User: The target is small ribosomal subunit protein bS6, from bacteria.

Target sequence: MSLYELVFIARQEVSPVRAKELAKKINEFIVKKGGKIKKEEYWGFKNLSYQIKKSRRGHYIFFIFDTTATVIHELKTQIKLTQDIIRHMFIKIKEKEFDKNPSEMMKENQDEDR

Starting minibinder: MEDPERMYRKLLKEYRKHASEENRIMMLSVHGAYEEFNRAEDPEEKDRKREEAVARIRELERDMRAQQ

The predicted pose of the binder on its target:
């Protein structure tokens, strides 16, 4: 198992409640497959750096989770089929990299068990 | 001709050292442009996507250096 970061944008036409429901589905998918959620944050409704599919704003959601490459591949497939998600990025990270950025871990939305 | 794959791999190494909310937002933009370049099949479209990907990679590299 390895640490992965996911950032995605939900399209501007969905409500914040719907965007958080998309996040909940991803959370449940990872946990159901034996993964662990290290961080889950809703960053808000923000301007995009450029227009994506006629959207100029979107809902940013951030995860760090511990899972397998197989589960990541399955999740990527599910996200690609989700029309409400207009952009996403998975990055494999190392435990050292996660620990080296404690300010990112100290955000008000942090909910890890310690 | 500039190679977005090589540039993206170098950027990713630097990004991992300086991850922040702002850099993650910008990295997502770079990643999207890079993916669009990889998916493009028409030669003219691929050249346009290459230029866009290269430009965004350079922008984030510059911004991260300015943060140090």
């Amino acid at each position: 198992m390895s640490l992965y970061e996911l950032v995605f944008i939900a399209r501007q036409e969905v409500s914040p409640v719907r965007a958080k429901e998309l996040a909940k589905k991803i959370n449940e998918f990872i946990v159901k497959k034996g993964g662990k959620i290290k961080k889950e944050e809703y960053w808000g409704f923000k301007n995009l750096s450029y227009q994506i599919k006629k959207s100029r704003r979107g809902h940013y959601i951030f995860f760090i989770f511990d899972t397998t490459a197989t589960v990541i591949h399955e999740l990527k497939t599910q996200i690609k089929l989700t029309q409400d998600i207009i952009r996403h990025m998975f990055i494999k990270i190392k435990e050292k990299e996660f620990d080296k950025n404690p300010s990112e871990m100290m955000k008000e939305n942090q909910d890890e068990d310690r | 001709m500039e190679d977005p794959e090589r540039m993206y791999r170098k950027l990713l190494k630097e990004y991992r050292k300086h991850a922040s909310e702002e850099n993650r937002i910008m990295m997502l933009s770079v990643h999207g442009a890079y993916e669009e370049f990889n998916r493009a099949e028409d030669p003219e479209e691929k050249d346009r996507k290459r230029e866009e990907a290269v430009a965004r990679i350079r922008e984030l590299e510059r911004d991260m250096r300015a943060q140090q």

Model: All structures and binding outcomes here are computed predictions, not laboratory measurements.

User: Does the binder with Glu36Tyr hold on to the target more tightly?

Model: Seemingly not; its predicted grip loosens greatly. Glu36, in the binder's second helix, forms a salt bridge with target Arg87, which tyrosine only grazes. Losing the charge pair probably explains the drop, and the starting sequence remains the working design.

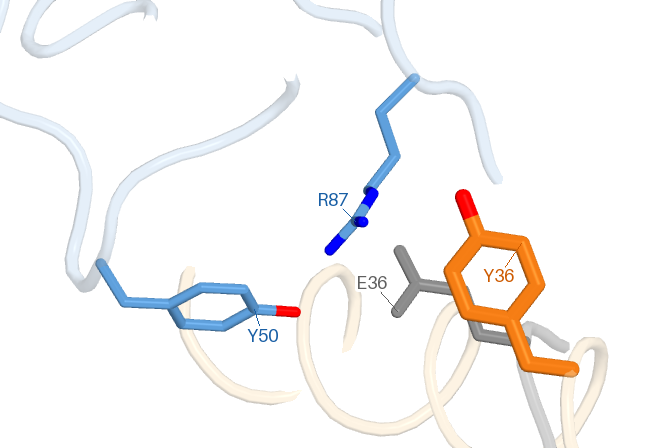
Glu36Tyr beside target Tyr50 and Arg87, with the old side chain gray, the new one orange and target residues blue. Only one of the repeated predictions is pictured each time, with dashes for its possible hydrogen bonds; some don't hold up in repeat predictions, and the text doesn't count them.

User: Rate Arg24Tyr as positive, negative, or null for affinity.

Model: Strongly negative, the prediction says. Arg24, also in helix two, lies against target Val7, Trp43 and Phe62 and pairs with Glu5. With tyrosine, the binder cannot be placed reliably. A rigid ring may not fit where a flexible chain does.

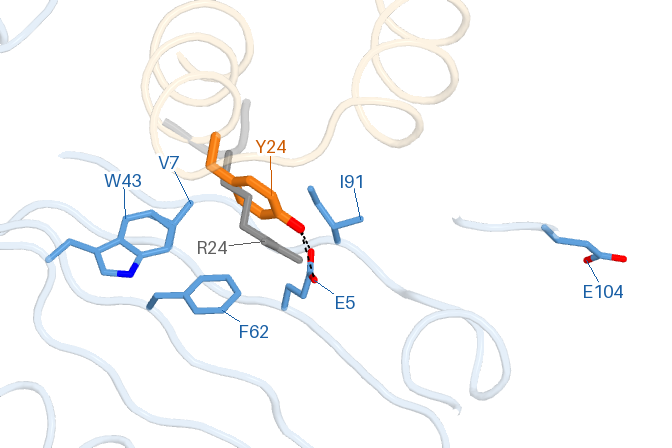
Arg24Tyr with target Glu5, Val7, Trp43 and Phe62.

User: Tell me whether Ser20Asn binds better or worse than the working design.

Model: Neither; predicted binding looks about equal, so the edit is left out. Neither side chain at this loop position keeps a lasting contact with the target. Binder Arg16 gains contact with target Ile91, to no evident benefit.

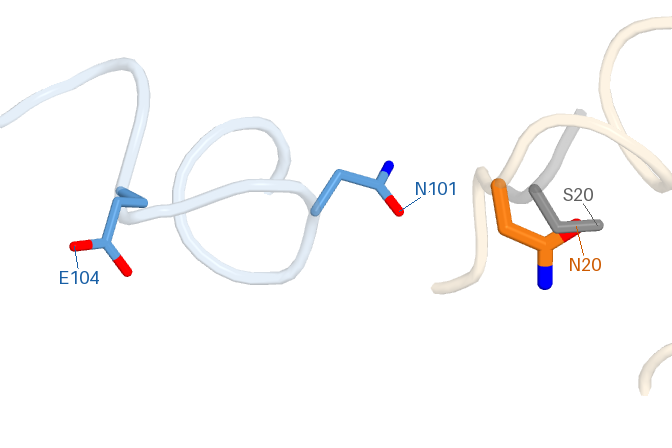
Ser20Asn with target Asn101 and Glu104.

User: How does Glu21Tyr with Arg24Met look for binding?

Model: Poor; modelled binding deteriorates. In helix two, Tyr21 still meets target Trp43 and adds Met106, while Met24 retains target Val7, Trp43 and Phe62. However, the salt bridges to target Lys46 and Glu5 disappear. The binder also shifts, parting its Ile25 from target Trp43 and Lys46, and its Leu28 from target Tyr60. Either edit could be responsible.

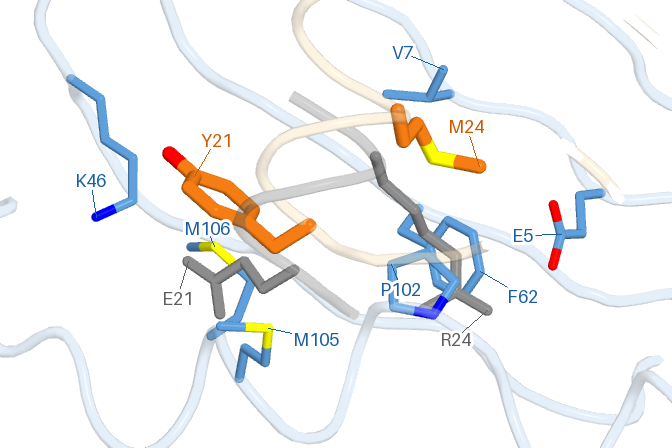
Arg24Met and Glu21Tyr with target Glu5, Val7, Lys46, Phe62 and Met106.

User: Weaker or stronger: the binder with Arg16Glu and Ile25Leu?

Model: Much weaker in the prediction, with no trustworthy bound arrangement. Arg16, in helix one, hydrogen-bonds to the backbone of target Lys92 and pairs with Glu97, which a glutamate might repel. Ile25, in helix two, rests on target Trp43, Lys46 and Tyr60, where leucine's different branching might fit poorly. The two effects cannot be separated.

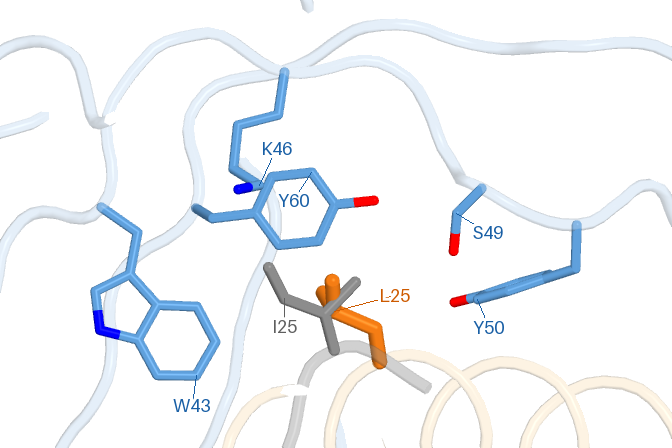
Ile25Leu with target Trp43, Lys46 and Tyr60.

User: Does the design with Arg24Trp and Glu52Trp hold on more tightly?

Model: Seemingly not; its computed grip is far looser, and its placement is uncertain. Glu52, in helix three, has no stable target contact to lose, whereas Arg24 has its salt bridge and hydrophobic neighbours. The resemblance to Arg24Tyr suggests that large rings do not suit position 24, though Trp52 may contribute.

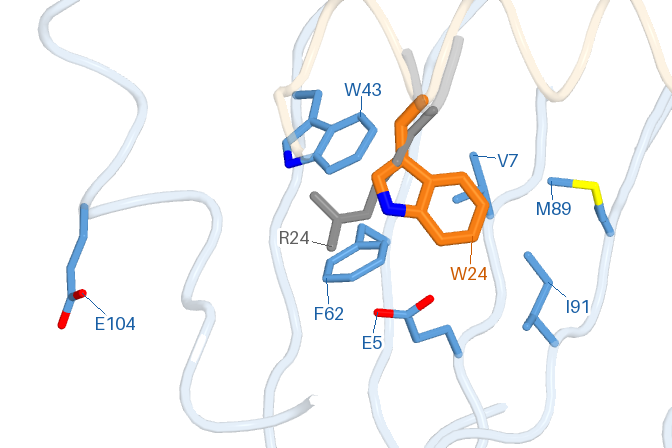
Arg24Trp with target Glu5, Val7, Trp43 and Phe62.

User: Is Glu21Gln positive, negative, or null for affinity?

Model: Most likely positive, going by the prediction, and this becomes the working design. Glutamine stays against target Trp43 but gives up the salt bridge to Lys46. The contacts do not explain the gain, although a neutral amide may be easier than a charged group to shield from water beside an aromatic ring.

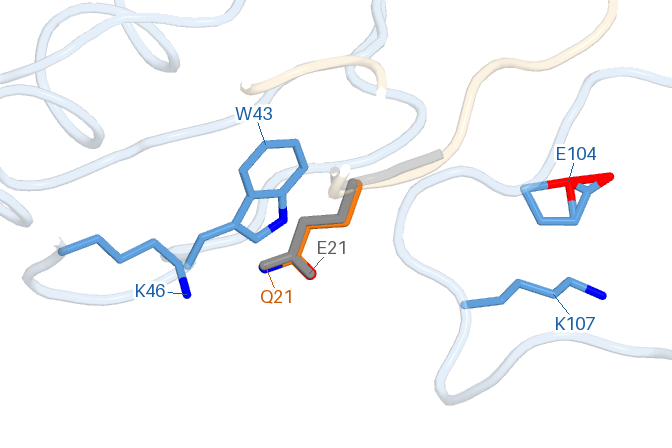
Glu21Gln with target Trp43, Lys46, Glu104 and Lys107.

User: Tell me whether Met27Lys with His31Thr leaves binding better or worse.

Model: Far worse, as modelled. Both original residues, in helix two, lean on target Met89. Lys27 still does, but Thr31 hardly reaches it. The binder shifts, so its Leu12 and Tyr15 leave target Ile91, and Tyr15 loses its hydrogen bond to target Glu5. Adding charge and removing bulk around a hydrophobic methionine may together unseat it.

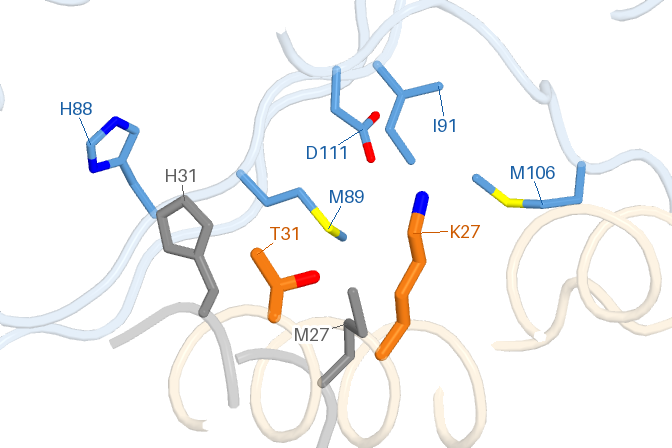
Met27Lys and His31Thr with target His88, Met89 and Ile91.

User: How does Gly32Thr look for binding?

Model: Unremarkable, with predicted binding about unchanged, so the working design stays. Gly32, in helix two, only brushes target Tyr50 and Arg87, while threonine settles against Arg87. That gain may be offset as binder Leu28 loses target Tyr60 and the backbone of binder Ala33 loses its hydrogen bond to target Tyr50.

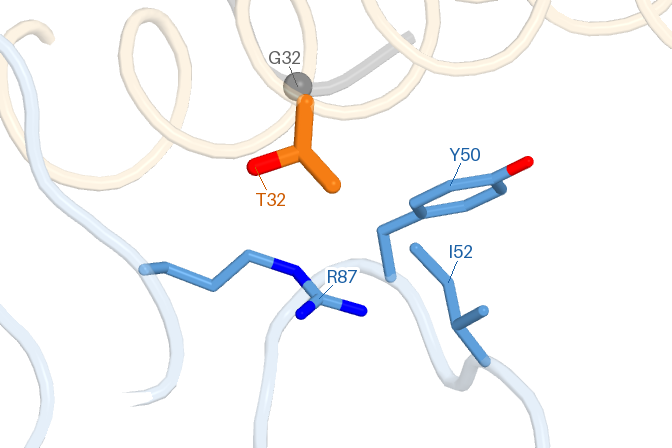
Gly32Thr with target Tyr50, Ile52 and Arg87.

User: Weaker or stronger: the binder with Tyr15Glu and Arg56Phe?

Model: Weaker, by prediction. Tyr15, in helix one, hydrogen-bonds to target Glu5 and touches Ile91, and glutamate keeps neither contact. In helix three, Phe56 meets target Tyr50 as arginine does. Binder Arg16 trades its bond to target Lys92 for a salt bridge with Glu5, binder Gln21 bonds to target Lys46, and binder Arg24 loses packing against target Glu5 and Phe62. Removing the tyrosine looks costly, but neither edit is isolated.

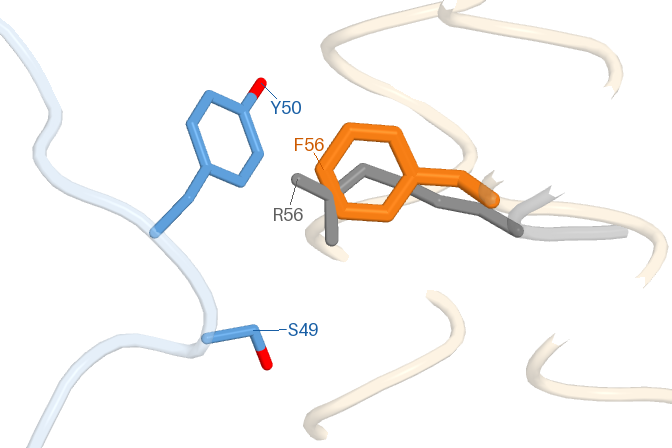
Arg56Phe with target Ser49 and Tyr50.

User: Does the design with Arg16Lys and Ser20Asn hold on more tightly?

Model: Seemingly yes; predicted binding improves, and both edits enter the working design. Lys16 keeps the hydrogen bond to the backbone of target Lys92, restores contact with Glu97, and bonds through its own backbone to target Asn101. Asn20 still has no regular partner and makes little difference alone, so lysine is the likelier cause.

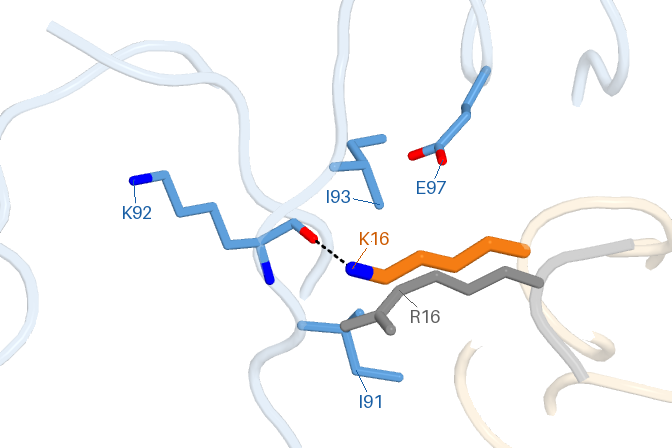
Arg16Lys with target Ile91, Lys92, Ile93 and Glu97.

User: Rate Ala19Arg as positive, negative, or null for affinity.

Model: Null is the expectation, so it is not kept. Ala19, in the binder's loop, scarcely reaches target Asn101. Arginine forms a salt bridge with target Glu5, lies along Ile93 and Glu97, and hydrogen-bonds to the Glu97 backbone. The cost of immobilizing a long, charged side chain may cancel these gains.

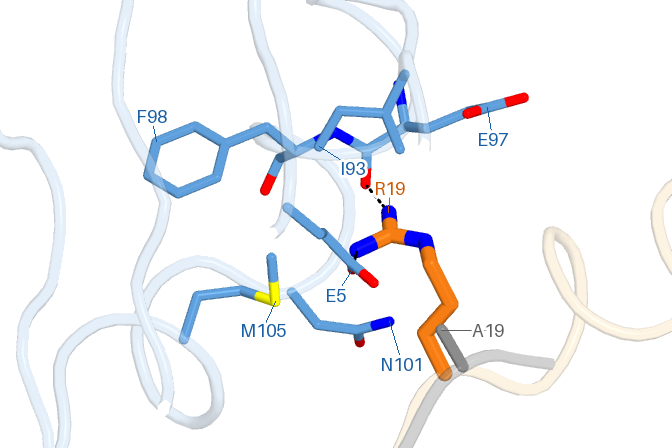
Ala19Arg with target Glu5, Ile93, Glu97 and Asn101.

User: Tell me whether Arg24Leu with Gly32Thr binds better or worse than the working design.

Model: Better, according to the prediction, and both are carried forward. Leu24 gives up the salt bridge to target Glu5 but keeps Val7, Trp43 and Phe62 and adds Pro102. Thr32 again meets target Arg87, and binder Leu28 again loses target Tyr60. Since Gly32Thr alone changes little in an earlier design, leucine probably drives the gain, its compact, branched shape suiting this hydrophobic patch.

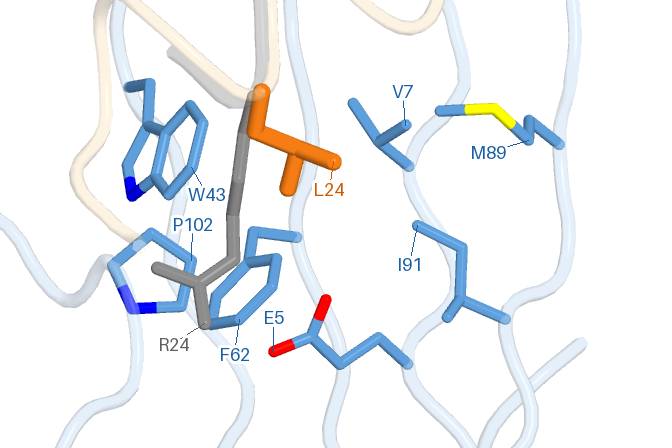
Arg24Leu with target Glu5, Val7, Trp43, Phe62 and Pro102.

User: How does Gln21Glu with Leu24Arg look for binding?

Model: Very poor; computed binding falls sharply. Glu21 exchanges a hydrogen bond to target Glu104 for salt bridges with Lys46 and Lys107. Arg24 regains its bridge to target Glu5 but loses Pro102. Binder Tyr15 and Thr32 also gain packing against target Glu5 and Tyr50, respectively. Despite these additions, the surface around target Trp43 seems to prefer the neutral glutamine and leucine.

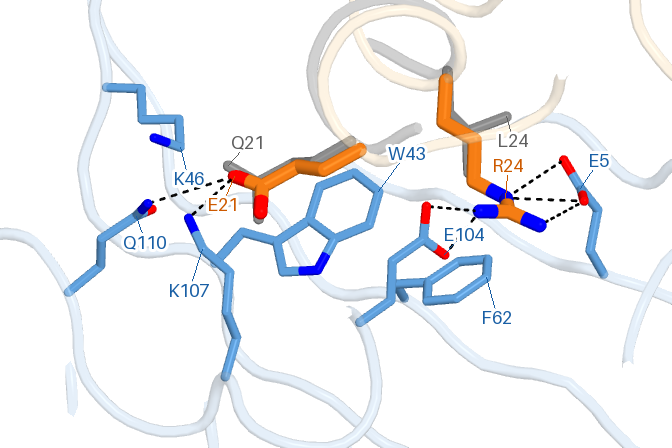
Leu24Arg and Gln21Glu with target Glu5, Trp43, Lys46, Glu104 and Lys107.

User: Weaker or stronger: the binder with Asn20Phe and Glu59Ile?

Model: Weaker, as computed. In the loop, Asn20 skims target Pro102, and Phe20 merely skims target Ser103. In helix three, Glu59 hydrogen-bonds to target Tyr50, which an isoleucine side chain cannot do. The lost bond, a ring with little to rest against, or both could account for the decline.

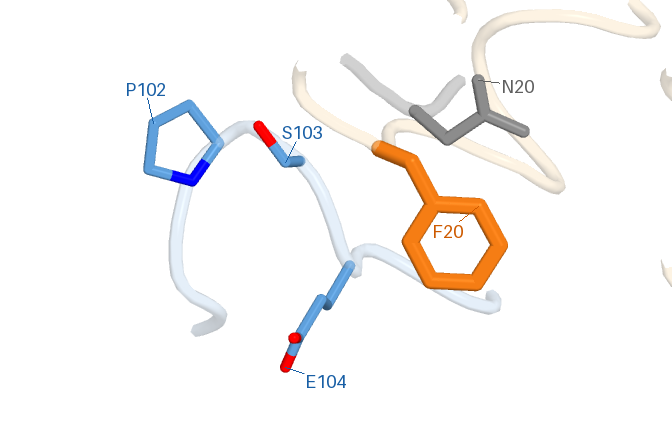
Asn20Phe with target Pro102, Ser103 and Glu104.

User: Does the design with Gln21Met and Ser29Tyr hold on more tightly?

Model: Seemingly not; its modelled grip loosens greatly. Met21 touches target Trp43 and Glu104 but lacks glutamine's hydrogen bond. Ser29, in helix two, lightly touches target Ser49 and Tyr50, whereas tyrosine reaches target Ser55, Arg56 and Arg87, bonding to Tyr60 and the Arg56 backbone. Binder Thr32 gains a bond to target Arg87, but binder Ile25 loses target Lys46, and the binder's own Arg56 loses target Tyr50. The bulky ring may displace useful contacts, though methionine could share the blame.

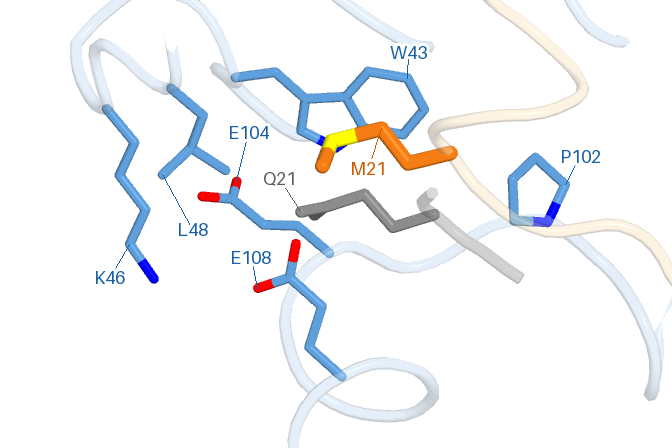
Gln21Met with target Trp43, Lys46 and Glu104.

User: Which design comes out best overall?

Model: The one carrying Arg16Lys, Ser20Asn, Glu21Gln, Arg24Leu and Gly32Thr. It is predicted to bind far better than the start, with a confidently modelled interface.

Final sequence: MEDPERMYRKLLKEYKKHANQENLIMMLSVHTAYEEFNRAEDPEEKDRKREEAVARIRELERDMRAQQ

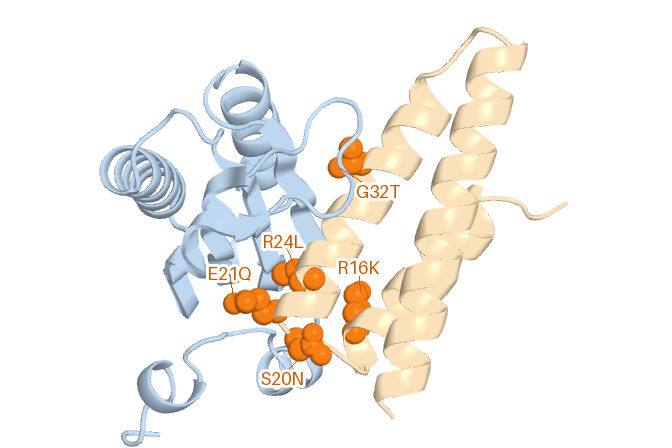
The final complex, with the target pale blue, the binder pale orange and side chains that differ from the start as orange spheres.

User: What does this target want from a binder?

Model: The predictions favor a largely hydrophobic face on helix two. Binder Leu24 covers target Val7, Trp43, Phe62 and Pro102; Ile25 meets target Trp43, Lys46 and Tyr60; and Met27, Leu28 and His31 gather around target Met89. Beside them, position 21 does best with neutral, polar glutamine, while Thr32 is tolerated against target Arg87.

The favored design adds support from both flanking helices. Binder Leu12 and Tyr15 cover target Ile91, and binder Tyr15 and Lys16 hydrogen-bond to target Glu5 and the Lys92 backbone, respectively. Binder Arg56 and Glu59 engage target Tyr50.

The predictions argue against aromatic rings at binder position 24, restoring both charges at 21 and 24, and replacing Glu36 with tyrosine. Paired edits cast less certain doubt on acids at 15 or 16, charge at 27 and bulk at 29. Extra salt bridges do not reliably improve predicted binding here; side chains that match the local shape and polarity appear to matter more.